A leucine on a helix of the target, a putative acetyltransferase from Desulfovibrionaceae, sits among a cluster of side chains from a 63-residue minibinder. Computation, not experiment, underlies every structure and binding effect described here.

Target: MNIEHGTQHDYEEIIKVWEASVRATHAFVPEEYIQELRALILNSALPAVDVYLIKDQADNIMGFMGISGEMLEMLFIAPEHFRKGLGKALTTYAVDTCGVTKVDVNEQNPEAHKFYLAQGFKVTRRSPTDGMGKPYPILHMERCR

Starting binder: MEFKDLTPEERVERFAEWMRERGVEVPEAMREPLREHFEEEDTPEDGLLLYLRDLHDELFKRQ

That leucine is target Leu40, covered by binder Trp18, Met19, Arg22, Val24 and Leu48. Each candidate makes substitutions in the template, the best binder so far, beginning with this one.

Candidate 1 changes arginine 53 to glycine and phenylalanine 60 to methionine. Arg53, on binder helix 3, forms salt bridges with target Glu73 and Asp104; Phe60, in the tail, has no steady partner. Relative to the template, the pair weakens the predicted association. No reliable pose emerges; lost charge pairing and a more flexible helix are plausible causes.

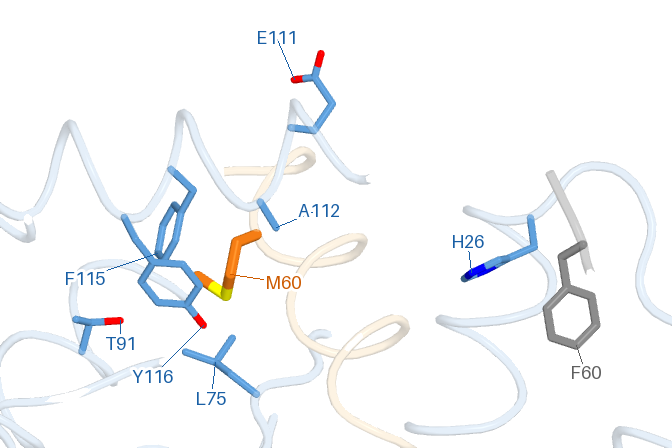
Phenylalanine 60 to methionine on the earlier pose, old side chain gray and new orange, with target residues including Ala112 and Phe115 blue. Only one of the repeated predictions is pictured each time, with dashes for its possible hydrogen bonds; the text counts only contacts that most of the models share.

Candidate 2 changes tryptophan 18 to isoleucine, arginine 22 to tyrosine, leucine 48 to methionine and histidine 56 to serine. The first three cover target Leu40, while His56 grazes target Asn109. The set seems to hurt predicted binding badly. Its placement is uncertain, but the cluster around Leu40 may be disrupted.

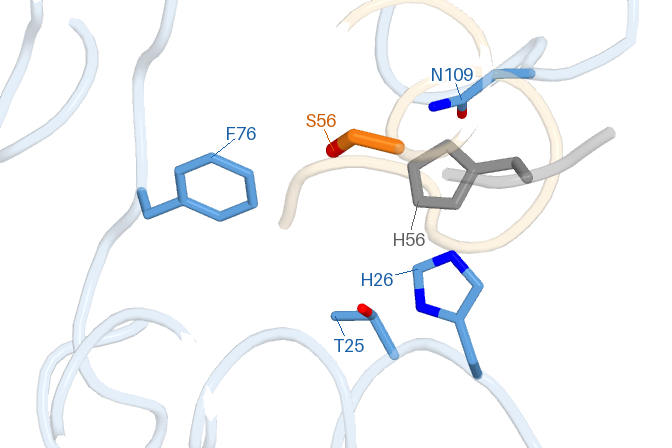
Histidine 56 to serine on the earlier pose, with target His26 and Asn109.

Candidate 3 changes glutamate 32 to alanine, glutamate 36 to tryptophan, leucine 52 to glutamine and phenylalanine 60 to isoleucine. Glu32 brushes target Pro128, Glu36 pairs with target Arg125, and Leu52 rests on target Ile41. Together they strongly disfavor modelled binding. With no dependable pose, the lost salt bridge and hydrophobic contact are only suspects.

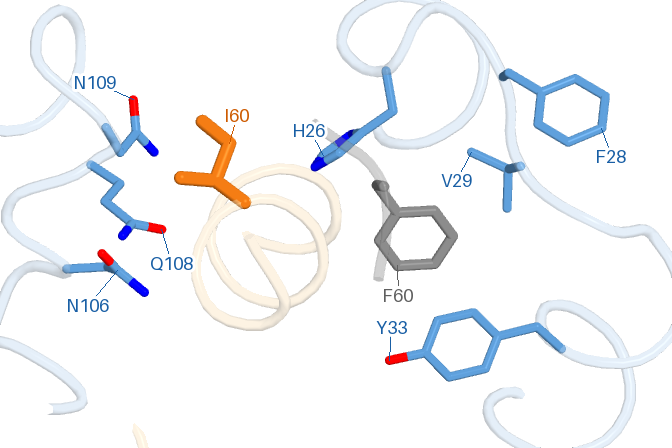
Phenylalanine 60 to isoleucine on the earlier pose, with target His26 and Val29.

Candidate 4 changes leucine 52 to glutamine, again at target Ile41, and the unengaged phenylalanine 60 to tyrosine. This variant is predicted to reduce affinity sharply. The pose is unresolved, though a polar amide probably suits the isoleucine poorly.

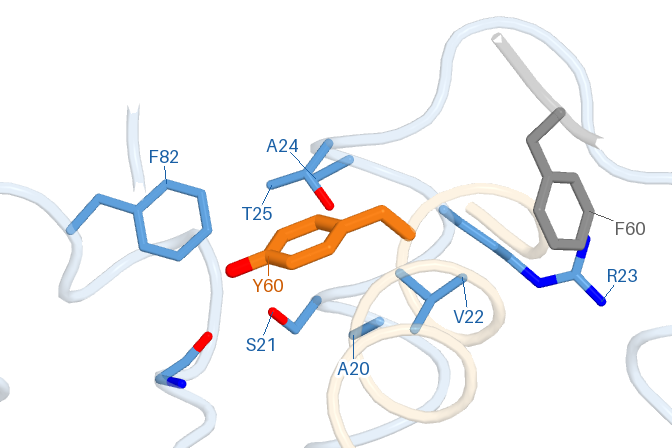
Phenylalanine 60 to tyrosine on the earlier pose, with target Thr25 and Phe82.

Candidate 5 changes leucine 48 to serine, leucine 49 to arginine, leucine 52 to tryptophan and arginine 53 to isoleucine. This face of helix 3 meets target Leu40, Ile41, Ala45 and Glu73. Computed affinity falls steeply. No convincing pose remains, presumably because hydrophobic fit and charge pairing are disturbed together.

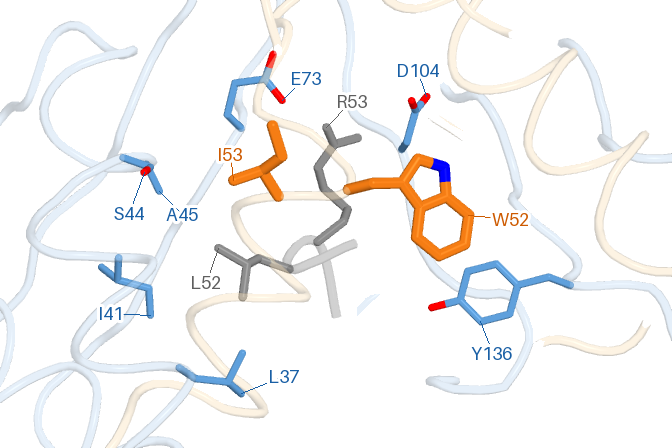
Leucine 52 to tryptophan and arginine 53 to isoleucine on the earlier pose, with target Ile41 and Glu73.

Candidate 6 changes leucine 48 to methionine and leucine 59 to isoleucine. Leu48 lies against target Leu40, Ser44 and Ala45; Leu59 has no stable contact. In prediction, the pair underperforms the template. The geometry is uncertain, but flexible methionine may fit that patch less snugly.

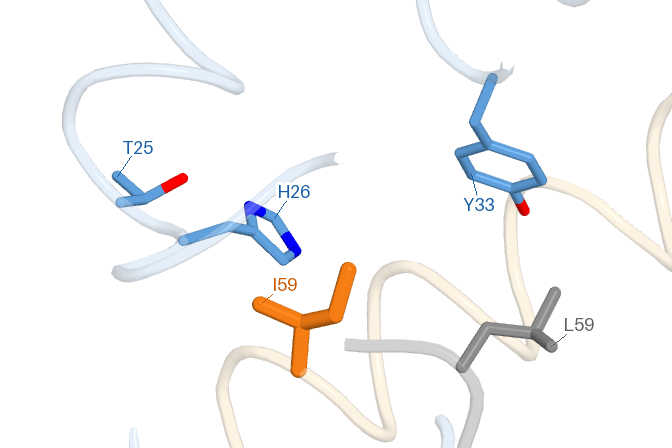
Leucine 59 to isoleucine on the earlier pose, with target Thr25, His26 and Tyr33.

Candidate 7 changes lysine 61 to isoleucine and arginine 62 to glutamine. Lys61 skims target Gln108 and Asn109, and Arg62 holds nothing steadily. The pair strengthens the predicted association and becomes the template. In a shifted pose, Gln62 meets target Thr25 and binder Arg53 reaches target Met71, while helix 2 loses contacts with target Tyr136. The benefit may come from this repositioning.

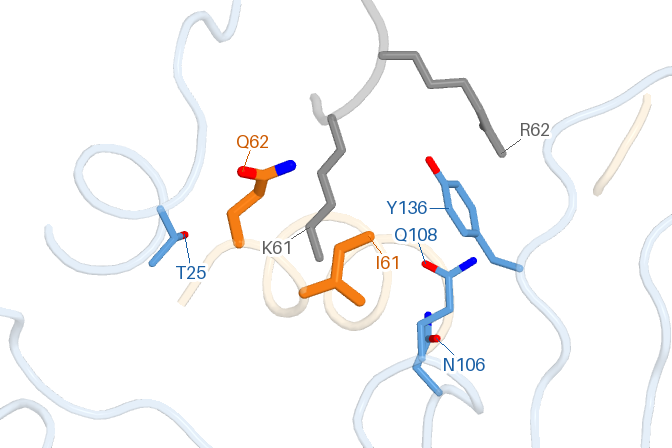
Lysine 61 to isoleucine and arginine 62 to glutamine, old binder overlaid on the new pose, with target Thr25 and Gln108.

Candidate 8 changes arginine 22 to lysine, glycine 23 to aspartate, glutamate 36 to tyrosine and glutamine 63 to glutamate. The old residues touch target Leu40, Glu36 (faintly), Arg125 and Phe82, respectively. The set seems to hurt modelled binding severely. No trustworthy pose separates the possible causes, which include a lost salt bridge and acid placed near acid.

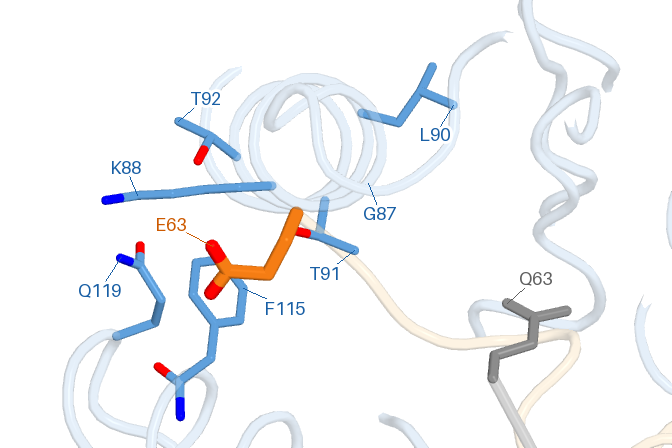
Glutamine 63 to glutamate on the earlier pose, with target Lys88 and Thr91.

Candidate 9 changes aspartate 46 to lysine and aspartate 54 to tyrosine, both on helix 3. Asp46 lacks a steady partner, and Asp54 just reaches target Ile138. The pair strongly favors predicted binding and is carried forward. As the pose shifts, Lys46 hydrogen-bonds to target Ser68, while Tyr54 lies against target Ile138 and makes a backbone hydrogen bond to target Asn106. Aromatic packing and less negative charge near the target's acids may both contribute.

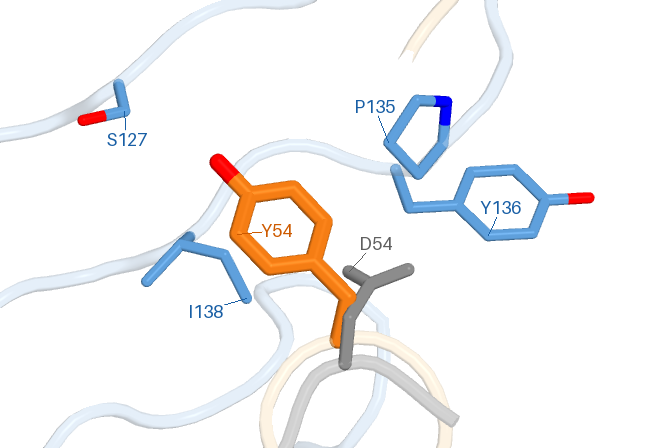
Aspartate 54 to tyrosine, with target Ser127, Tyr136 and Ile138.

Candidate 10 changes leucine 55 to histidine and phenylalanine 60 to methionine. Leu55 grazes target Tyr33, and Phe60 now contacts target Ala112. The variant is computed to be roughly affinity-neutral, so the template stays. His55 meets target Met132 and Met60 meets target Met74, but binder Leu52 leaves target Ile41, so gains and losses may cancel.

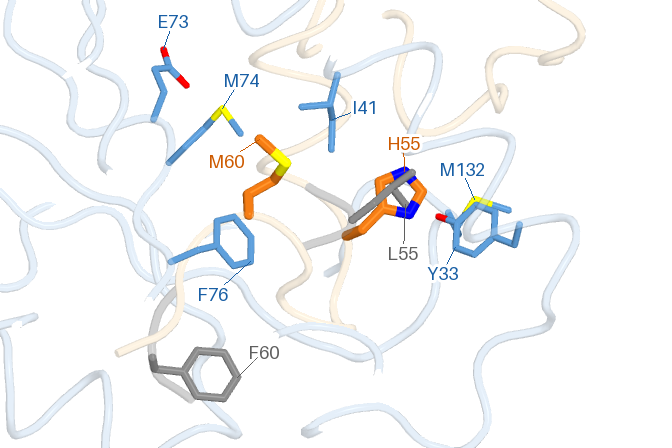
Leucine 55 to histidine and phenylalanine 60 to methionine, old binder overlaid on the new pose, with target Met74 and Met132.

Candidate 11 changes histidine 56 to proline and phenylalanine 60 to arginine, and returns isoleucine 61 to lysine and glutamine 62 to arginine. Only Phe60, at target Ala112, and Gln62, at target Ile77 and Phe82, have steady contacts. Predicted affinity rises, and this becomes the template. Pro56 settles against target Asp130 and Met132, Arg60 meets target His26, and positions 61 and 62 are unengaged. Proline may stiffen the turn out of helix 3, though its effect is not isolated.

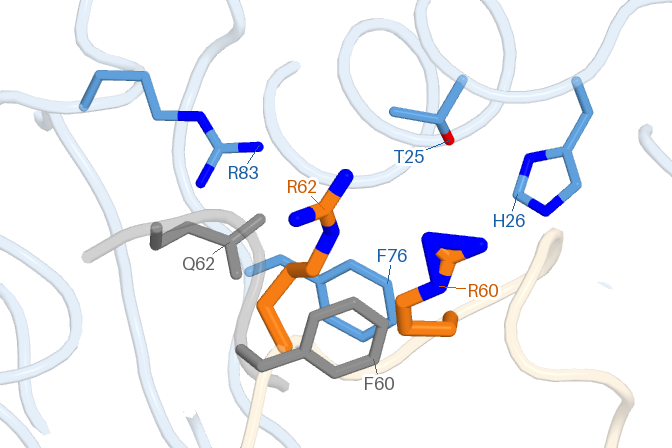
Phenylalanine 60 to arginine and glutamine 62 to arginine, old binder overlaid on the new pose, with target Thr25 and His26.

Candidate 12 changes tryptophan 18 to tyrosine, aspartate 57 to phenylalanine, lysine 61 to proline and glutamine 63 to arginine. Trp18 covers target Leu40 and Ser44, Asp57 touches target Asn106, and the others are free. The set is predicted to underperform the template by far. Tyr18 hydrogen-bonds to Ser44 and Phe57 reaches target Val22 and Tyr33. Reduced packing on Leu40 and a rearranged tail may outweigh these gains.

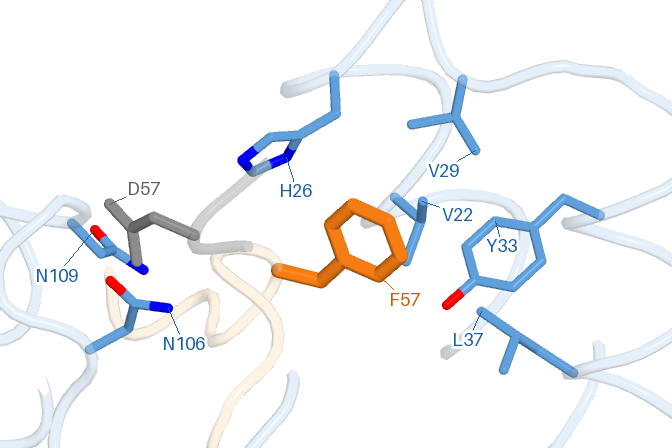
Aspartate 57 to phenylalanine, with target Val22, His26 and Tyr33.

Candidate 13 changes glutamate 36 to arginine and leucine 52 to arginine. Glu36 now only brushes target Arg125, while Leu52 sits on target Ile41. The pair greatly weakens the modelled association. No pose is credible; like-charge repulsion and a charge on a hydrophobic surface are both plausible reasons.

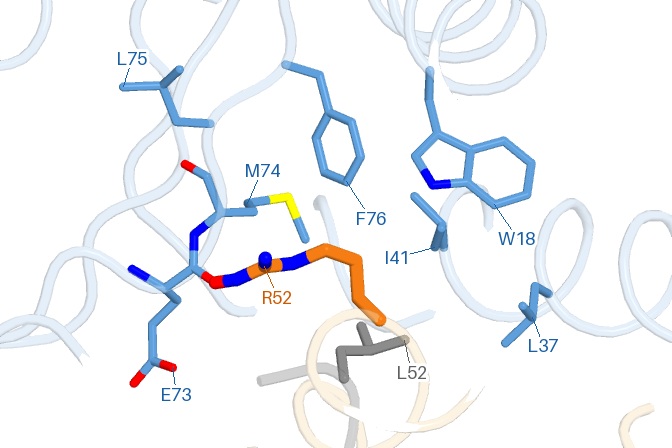
Leucine 52 to arginine, with target Leu37, Ile41 and Met74.

Candidate 14 changes alanine 29 to leucine, tyrosine 54 to phenylalanine, leucine 59 to lysine and the free lysine 61 to arginine. Ala29 skims the target's Gly131 loop, Tyr54 hydrogen-bonds to target Ser127 and His140, and Leu59 contacts target His26 and Val29. The set seems very harmful to predicted binding. Leu29 finds target Tyr136, Phe54 keeps target Ile138 without the hydrogen bonds, and Lys59 hardly engages. The missing hydroxyl and lost tail packing may share the blame.

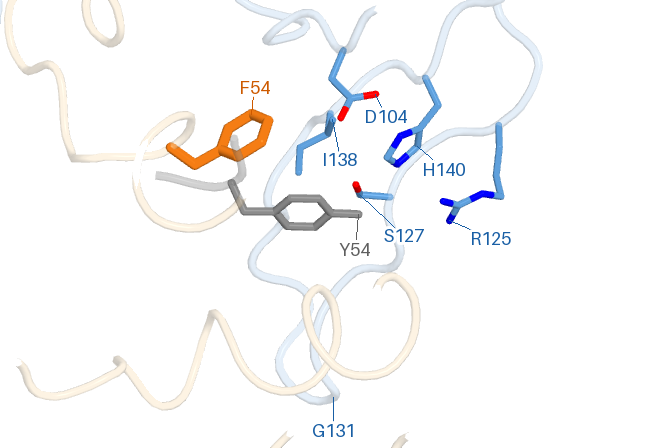
Tyrosine 54 to phenylalanine, with target Ser127, Ile138 and His140.

Candidate 15 changes glutamate 36 to arginine, leucine 48 to phenylalanine, arginine 53 to lysine and arginine 60 to tyrosine. Their target neighbors are, respectively, Arg125, the Leu40 patch, the Glu73 and Asp104 pair, and His26. The combination strongly disfavors computed binding. Phe48 spreads toward target Leu37, and Lys53 keeps the salt bridge to Glu73 but not Asp104. Extra bulk and poorer charge pairing may unsettle helix 3.

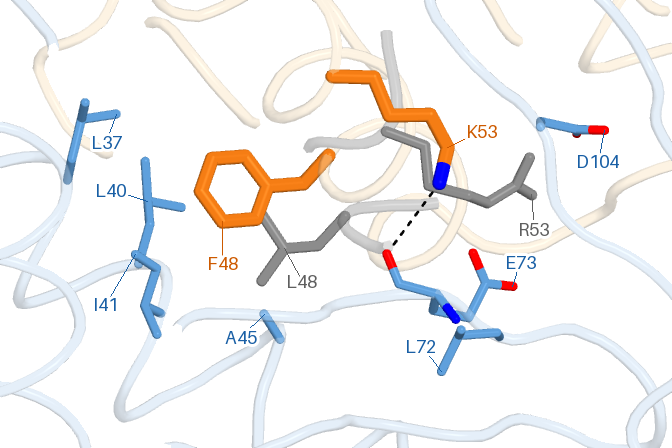
Arginine 53 to lysine and leucine 48 to phenylalanine, with target Leu40, Glu73 and Asp104.

Candidate 16 changes leucine 59 to histidine and arginine 60 to histidine, both at target His26. The variant is predicted to reduce affinity. The histidines move to target Asn106 and Asn109, perhaps a poor exchange for leucine's nonpolar packing.

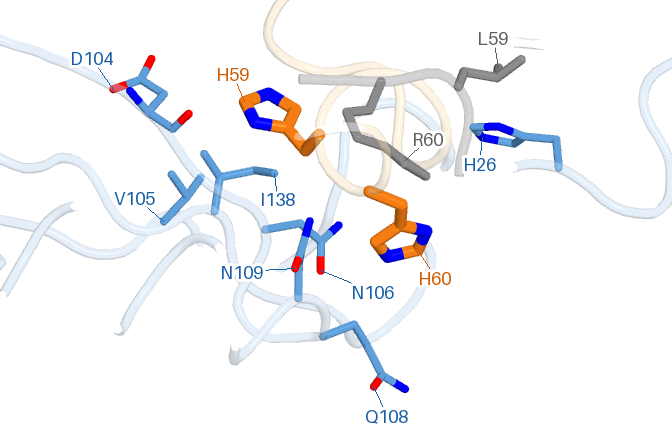
Leucine 59 and arginine 60 to histidine, old binder overlaid on the new pose, with target His26, Asn106 and Asn109.

Candidate 17 changes leucine 49 to arginine and the unengaged lysine 61 to isoleucine. Leu49 nestles against target Ala45, Val49 and Glu73. Expected affinity drops sharply. Ile61 reaches target Met74, and Arg49 takes over target Ser68 from binder Lys46, while binder Arg53 loses its salt bridge to target Asp104. Crowded positive charges may be responsible.

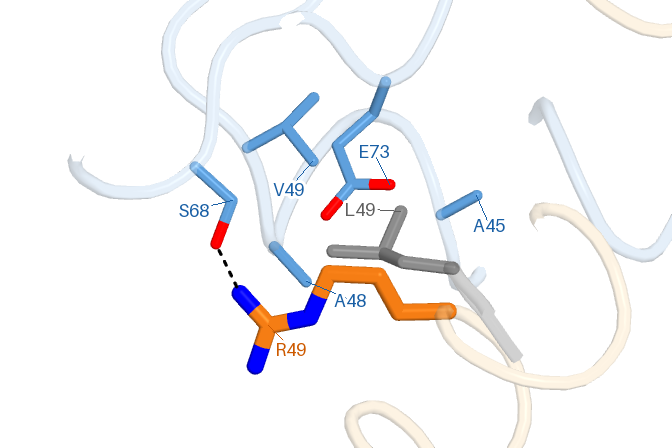
Leucine 49 to arginine, with target Ala45, Ser68 and Glu73.

The best design is candidate 11, predicted to bind far better than the start. It differs by Lys46, Tyr54, Pro56 and Arg60.

Final binder: MEFKDLTPEERVERFAEWMRERGVEVPEAMREPLREHFEEEDTPEKGLLLYLRYLPDELRKRQ

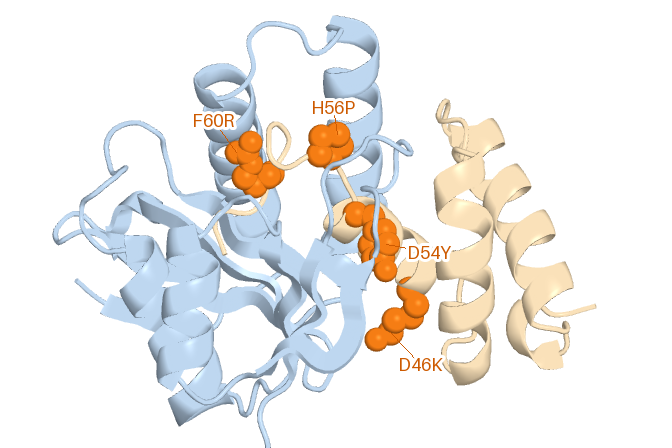
The final complex, target pale blue and binder pale orange, with side chains that differ from the start as orange spheres.

Because substitutions come in groups, preferences at single positions remain inferences. The predictions favor a hydrophobic face of binder Trp18, Leu48, Leu49 and Leu52 against target Leu40, Ile41 and Ala45. Beside it, they favor binder Arg53 spanning target Glu73 and Asp104, Lys46 reaching target Ser68, and Tyr54 offering a ring to target Ile138 and a hydroxyl to target Ser127 and His140. In the binder's tail, they favor Pro56 near target Met132, with Leu59 and Arg60 against target His26. They disfavor designs that put polar, charged or bulkier residues in place of the helix 3 leucines, replace Arg53 or remove the Tyr54 hydroxyl, even when new contacts appear elsewhere.